The target was a helix-hairpin-helix domain-containing protein from Actinomycetes.

Target sequence, possibly a single domain: MQVRALVSHHLDRGDRFDGVKIGRPATGALIDAGYLSISDLPSDLHDLASLHGVGPAALERLADARG

Starting nanobody, numbered sequentially along the chain: DVQLVESGGGLVQAGGSLGLSCAASGTISGIVRMGWYRQAPGKQREMVATSLPDGTTFYADSAKGRFTISRDNAKNTVYLQMNSLKPEDTAVYYCNYISRDSSGNLLDYWGQGTQVTVSS

Predicted complex (target, then binder):
Amino acid sequence: MQVRALVSHHLDRGDRFDGVKIGRPATGALIDAGYLSISDLPSDLHDLASLHGVGPAALERLADARG
Amino acid sequence: DVQLVESGGGLVQAGGSLGLSCAASGTISGIVRMGWYRQAPGKQREMVATSLPDGTTFYADSAKGRFTISRDNAKNTVYLQMNSLKPEDTAVYYCNYISRDSSGNLLDYWGQGTQVTVSS
Repeated sequence: MQVRALVSHHLDRGDRFDGVKIGRPATGALIDAGYLSISDLPSDLHDLASLHGVGPAALERLADARG
Repeated sequence: DVQLVESGGGLVQAGGSLGLSCAASGTISGIVRMGWYRQAPGKQREMVATSLPDGTTFYADSAKGRFTISRDNAKNTVYLQMNSLKPEDTAVYYCNYISRDSSGNLLDYWGQGTQVTVSS
């Protein structure tokens, strides 16, 4: 696999990340850390608690969406 | 056109160690994440380790305690030290950089991969 530099769409800093409602602080934190989608997240979502703005409710909703 | 070039892969016996490195052929500004992914035959690509500029790191469960990511921000270079290797670690390892441009868009860069083979 080889991917050259891609120009991503400007990610919406609203209250939804990849369609999942986690609130504006958590959404912004994931975007600022360079995540493009839920599939880009670490397998252990609790690791994301180290990002300012990502709280327990956001983590629960991300876990539910990922199944 | 910026290329990421992995090095350090190879053949190693179980229990052994390898160090991977990844360097960019040009300048990438605005880097917000560097990392390593791997893909074994017949499987989907999976995250192994990622690093943020502030020193925050993330590891896959399968890598925790055995692998260490580190980076040299001045050289835009990322490293993966792999210890206690197992045959299950056999895969092509890819480095990945994410940058943000001045408009707030995220740009991702991938290397071509380096083969790691761990013999039983």

All structures and binding effects described here were computed, and none was measured.

## Leu52Asp and Ser103Thr

Leu52Asp in CDR2 and Ser103Thr in CDR3 lowered predicted binding relative to the starting design, which remained the template. Neither binder had a reliable pose, so contacts could not explain the difference.

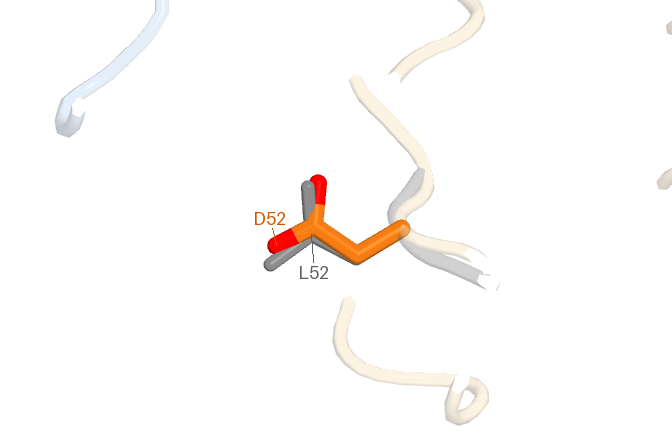
Leu52Asp, with the old binder overlaid on the new pose, the old side chain gray, the new one orange and no target residue (blue in close-ups) near enough to draw. In every panel, a dashed line is a polar contact in that particular model; the description keeps to bonds found in a majority of the models.

## Val32Ala and Phe58Leu

The variant with Val32Ala in CDR1 and Phe58Leu in CDR2 was predicted to be the stronger binder and became the template. A credible pose emerged, with Ala32 grazing target Asp32, Ala33 and Gly34, and Leu58 resting on target Pro42 and Asp47. Either smaller side chain may have eased the approach.

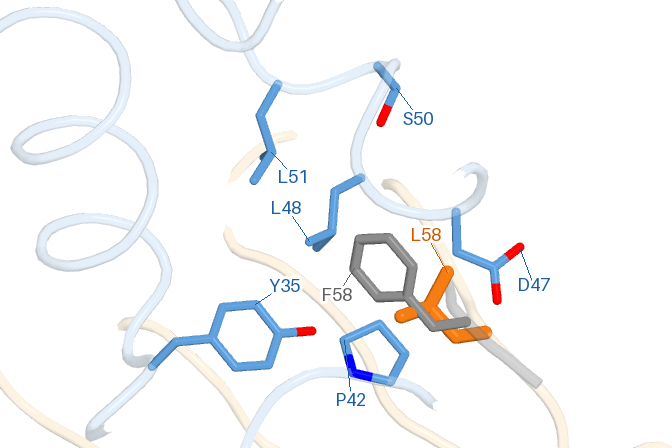
Phe58Leu with target Tyr35, Pro42, Asp47 and Leu48.

## Leu58Val and Asn105Tyr

With Leu58Val and Asn105Tyr in place, modelled binding was stronger, and both were kept. Val58 retained the contacts with target Pro42 and Asp47. In CDR3, Asn105 had hydrogen-bonded to target His10, whereas Tyr105 lay along target Ser8, His9 and His10, so broader ring packing may have outweighed the lost bond. Binder Arg33 also gained a backbone hydrogen bond with target Ala33, and binder Leu52 reached target Leu51.

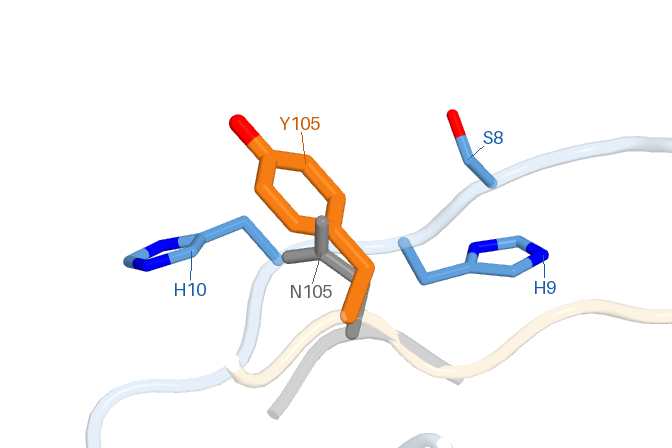
Asn105Tyr with target Ser8, His9 and His10.

## Ala32Leu and Ile98Val

Ala32Leu and Ile98Val raised predicted binding and entered the template. Leu32 packed against target Gly34, which alanine had only brushed, and Val98 in CDR3 met the same glycine as isoleucine had. Lacking a side chain, glycine leaves backbone exposed for nonpolar groups to cover. Binder Asp108 gained contact with target Leu36. Several polar links disappeared, including a salt bridge from binder Asp1 to target Arg4 and the backbone bond to target Ala33, suggesting that packing compensated.

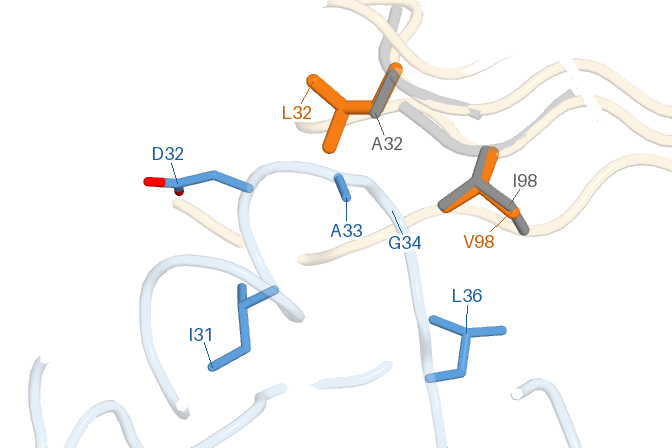
Ala32Leu and Ile98Val with target Ile31, Asp32, Ala33, Gly34 and Leu36.

## Met34Ala and Val58Phe

The Met34Ala and Val58Phe variant was a far weaker binder in the model and was discarded. Binder position 34 had no persistent target contact with either residue, while Phe58 added target Leu48 to valine's partners. The contacts did not explain the decline, although the ring may have crowded the site or alanine may have loosened the nanobody's own core.

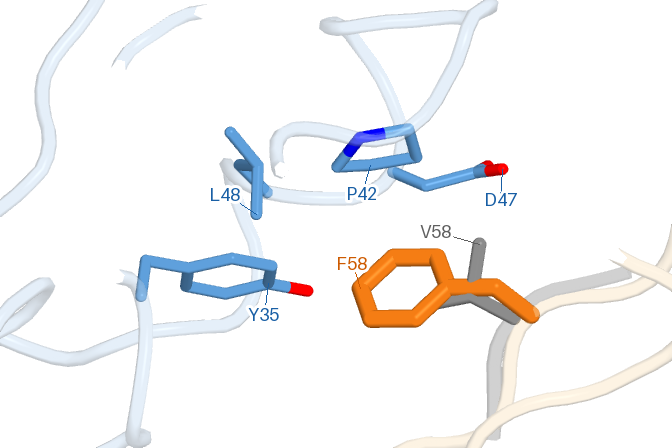
Val58Phe with target Tyr35, Pro42, Asp47 and Leu48.

## Leu107Thr and Tyr109Ile

With Leu107Thr and Tyr109Ile in CDR3, predicted binding was stronger, and this variant became the template. Leu107 had merely packed on target Ser8. Thr107 hydrogen-bonded to it and took over the contact with target Leu6 from Tyr109, whose replacement made no lasting contact. Threonine's hydroxyl and methyl groups plausibly suited these neighboring polar and nonpolar residues. Binder Arg33 regained its backbone bond with target Ala33, and binder Leu106 shifted from target Leu11 to Ile31.

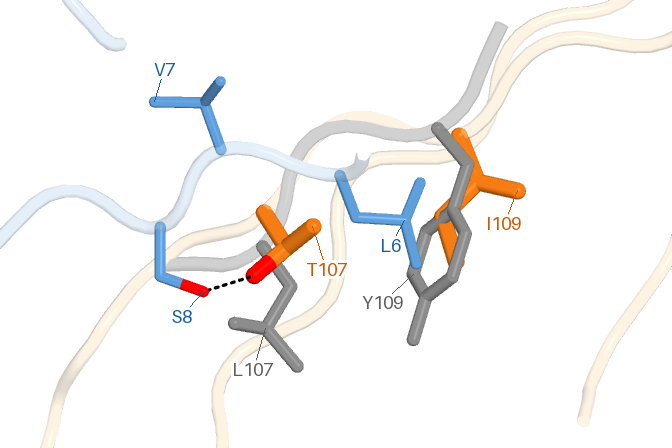
Leu107Thr and Tyr109Ile with target Leu6, Val7 and Ser8.

## Gly104Asp and Tyr105Ser

Gly104Asp and Tyr105Ser left predicted binding about level, and the template was retained. Gly104 had skimmed target His9, whereas Asp104 formed a salt bridge with target Arg13. Ser105 kept only faint contact with the loop that tyrosine had covered. The new charge pair may have offset the lost packing.

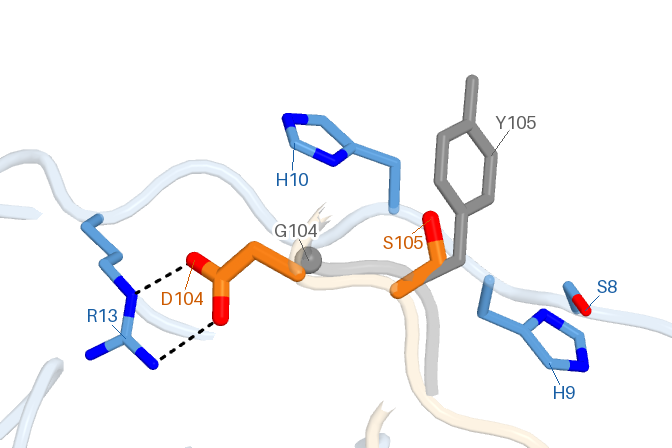
Gly104Asp and Tyr105Ser with target Ser8, His9, His10 and Arg13.

## Thr56Leu and Asp108Ser

The variant carrying Thr56Leu and Asp108Ser was predicted to bind far more weakly and was set aside. It had no dependable pose. In the template, Thr56 in CDR2 hydrogen-bonded to target Ser50, which a leucine side chain cannot do, and Asp108 lay against target Leu36. Either loss could have contributed.

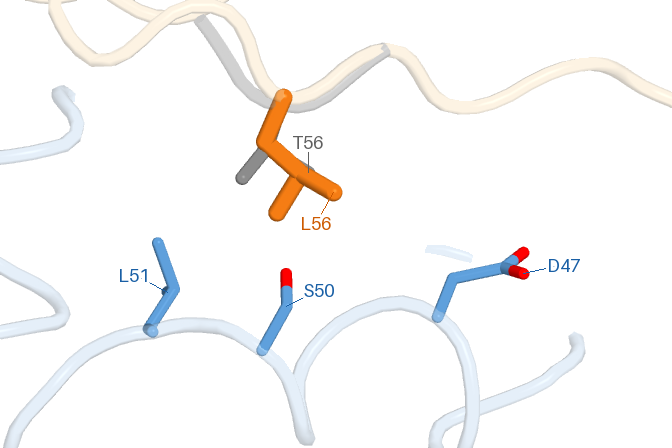
Thr56Leu, overlaid on the template's pose, with target Asp47, Ser50 and Leu51.

## Val58Phe and Asp108Ser

With Val58Phe and Asp108Ser, modelled binding was much weaker, and neither was kept. Phe58 again reached target Leu48, and binder Thr56 lost its bond to target Ser50. Ser108 exchanged packing on target Leu36 for a backbone hydrogen bond with target Val7. Each mutation had now accompanied two large declines, but neither had been tested alone.

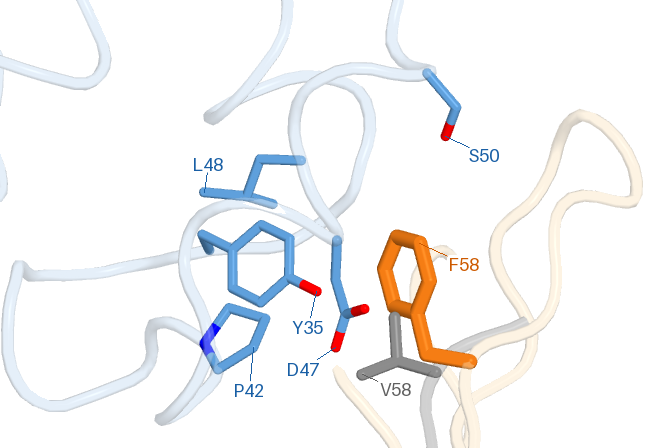
Val58Phe with target Tyr35, Pro42, Asp47, Leu48 and Ser50.

## Leu52Pro and Tyr105Phe

Leu52Pro and Tyr105Phe sharply reduced predicted binding and were dropped. Phe105 preserved tyrosine's contacts. Leu52, however, had packed against target Ala33, Tyr35 and Leu51, while proline only grazed the first two, and binder Arg33 lost its backbone bond to target Ala33. The short, rigid proline was therefore the likelier cause.

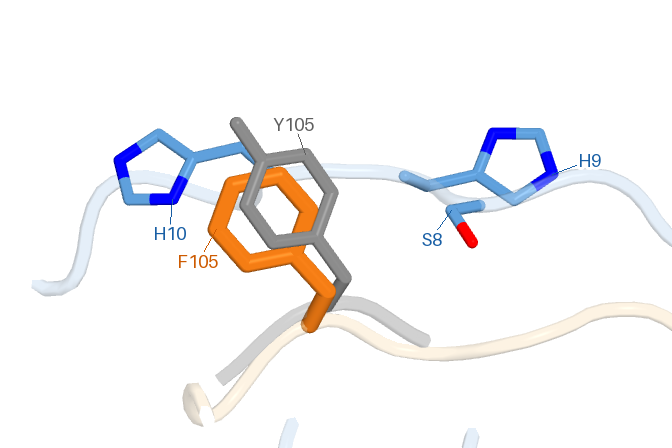
Tyr105Phe with target Ser8, His9 and His10.

## Val58Leu and Arg100Leu

The Val58Leu and Arg100Leu variant was by far the weaker binder in the prediction, so the template stood. Leu58 met the same target residues as valine. In CDR3, Arg100 had formed a salt bridge with target Asp32 despite lying near the like-charged target Arg13. Leu100 only brushed that arginine, suggesting that the lost bridge mattered more than the relieved repulsion.

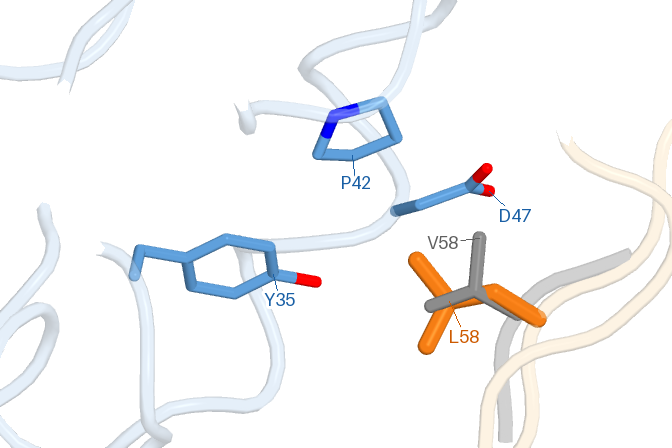
Val58Leu with target Tyr35, Pro42 and Asp47.

## Arg33His and Leu106Val

With Arg33His and Leu106Val, computed binding was far weaker, and the variant, which lacked a reliable pose, was abandoned. Arg33 had packed on target Gly34 and Tyr35 and formed a salt bridge with target Asp40, which the shorter, mostly neutral histidine would struggle to replace. Leu106 had combined a backbone bond to target His9 with packing on target Ile31, Gly34 and Leu36, a patch that valine might not span.

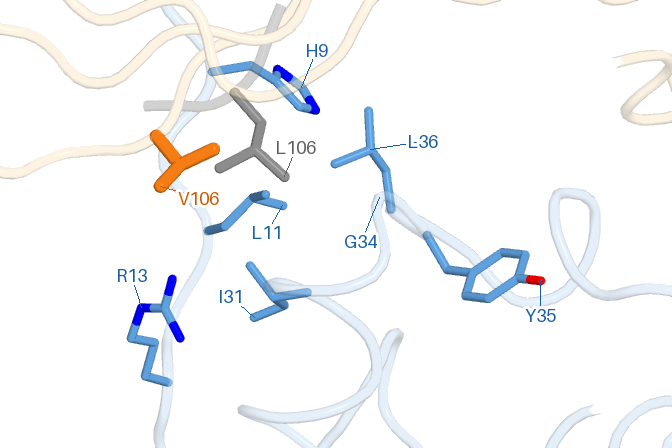
Leu106Val with target His9, Ile31, Gly34 and Leu36.

## Arg33His and Tyr105Arg

Arg33His and Tyr105Arg greatly lowered predicted binding and were not adopted. No convincing pose was found. Besides probably forfeiting the bridge to target Asp40, the variant replaced the ring lying on target Ser8 to His10 with a flexible cation, possibly unwelcome in a loop that also carried Arg13.

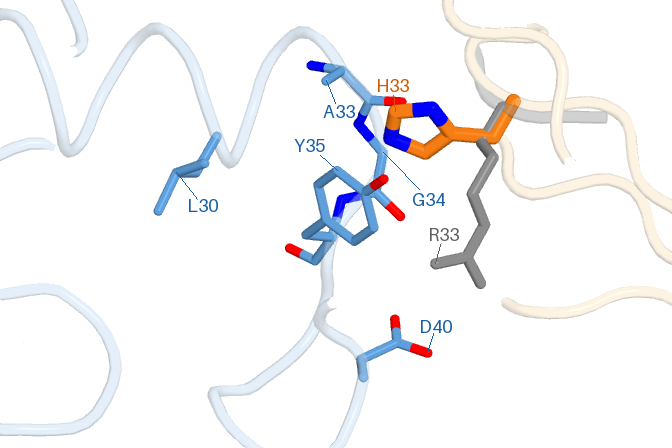
Arg33His, overlaid on the template's pose, with target Ala33, Gly34, Tyr35 and Asp40.

## Pro53Ile and Thr107Ser

The Pro53Ile and Thr107Ser variant was predicted to be much weaker and was discarded. Ser107 kept threonine's contacts with target Leu6 and Ser8. Pro53 had rested on target Ala33, but isoleucine found no stable partner. Binder Leu52 also lost target Leu51, and binder Arg33 its backbone bond, suggesting that proline had held CDR2 in a useful shape.

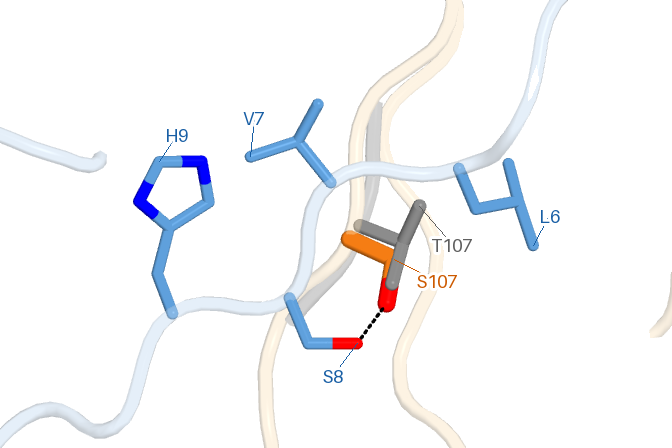
Thr107Ser with target Leu6, Val7, Ser8 and His9.

## Leu32Trp and Pro53Leu

With Leu32Trp and Pro53Leu, modelled binding was far weaker, and the template was unchanged. The variant had no trustworthy pose. Leu32 had packed on target Asp32 and Gly34, and Pro53 on the intervening Ala33, so the larger replacements may have crowded this stretch.

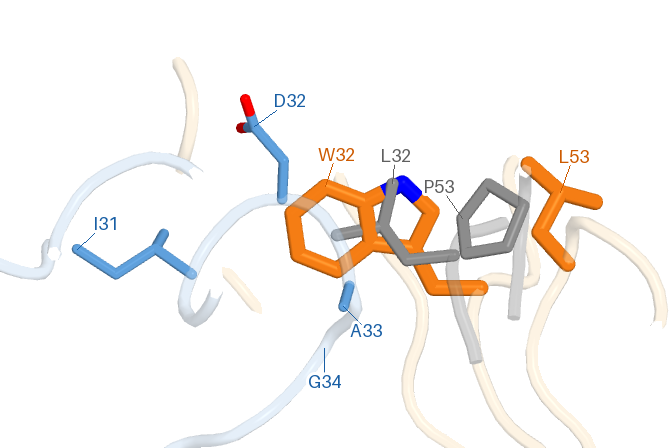
Leu32Trp and Pro53Leu with target Ile31, Asp32, Ala33 and Gly34.

## Leu32Ile and Val58Leu

Leu32Ile and Val58Leu cut predicted binding steeply and were not retained. Ile32 kept target Gly34 but lost Asp32, while Leu58 kept target Asp47 but lost Pro42. Binder Leu52 also separated from target Ala33 and Leu51. Side-chain shape thus seemed to matter even among similar hydrophobic residues.

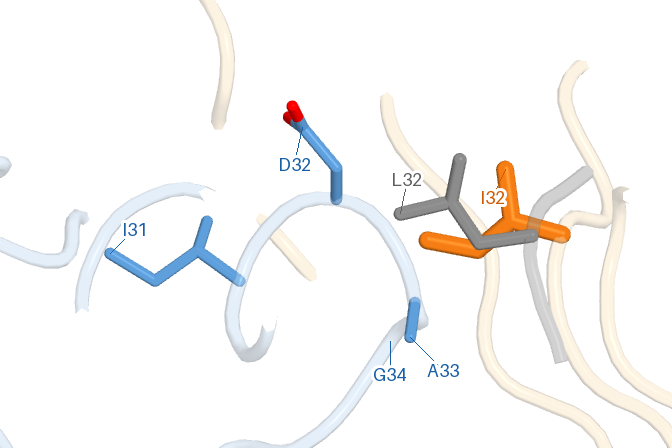
Leu32Ile with target Ile31, Asp32, Ala33 and Gly34.

## Arg33Ser and Pro53Ala

The Arg33Ser and Pro53Ala variant was a far weaker binder by prediction and was dropped. No credible pose remained. Serine lacked the length and charge to bridge to target Asp40, and alanine lacked the ring that had met target Ala33, so either could have been responsible.

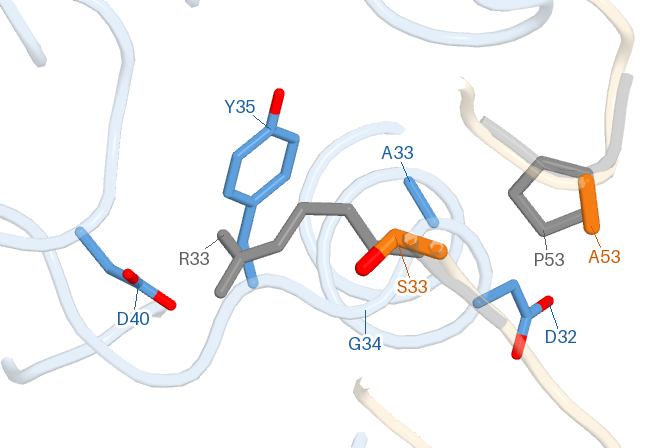
Arg33Ser and Pro53Ala, overlaid on the template's pose, with target Asp32, Ala33, Gly34, Tyr35 and Asp40.

## The resulting design

The best design was the template established by Leu107Thr and Tyr109Ile, which also carried Val32Leu, Phe58Val, Ile98Val and Asn105Tyr relative to the start. Its interface was confidently modelled and its predicted binding far stronger.

Final sequence: DVQLVESGGGLVQAGGSLGLSCAASGTISGILRMGWYRQAPGKQREMVATSLPDGTTVYADSAKGRFTISRDNAKNTVYLQMNSLKPEDTAVYYCNYVSRDSSGYLTDIWGQGTQVTVSS

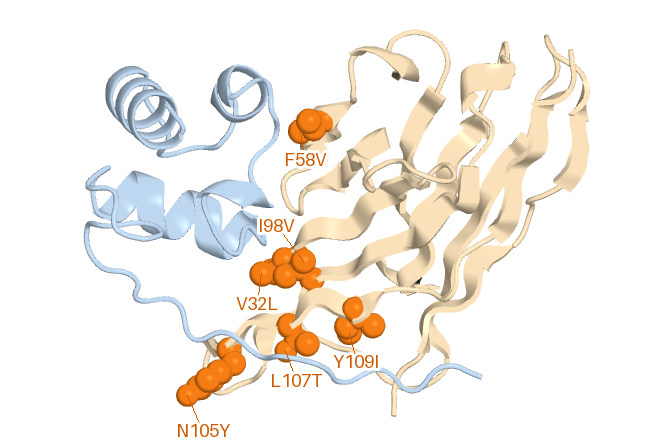
The final complex, with the target pale blue, the binder pale orange and side chains differing from the start as orange spheres.

Because mutations came in pairs, preferences at single positions remained inferences. The predictions favored close nonpolar cover of target Ile31 to Leu36 by binder Leu32, Leu52, Pro53, Val98 and Leu106, together with arginines at binder positions 33 and 100 to pair with target Asp40 and Asp32. On one flank, they favored a compact valine at binder position 58 against target Pro42 and Asp47, and a hydroxyl at 56 for target Ser50.

Along the target's N-terminal loop, they favored threonine at binder position 107 and tyrosine at 105, although serine at 105 was tolerated alongside Asp104. Backbone bonds from binder Leu106 to target His9, and from framework Trp110 and Gly111 to target Arg4, completed the interface. The predictions argued against replacing either arginine or Pro53, enlarging Val58, substituting tryptophan or isoleucine for Leu32, and placing proline at binder position 52 or serine at 108.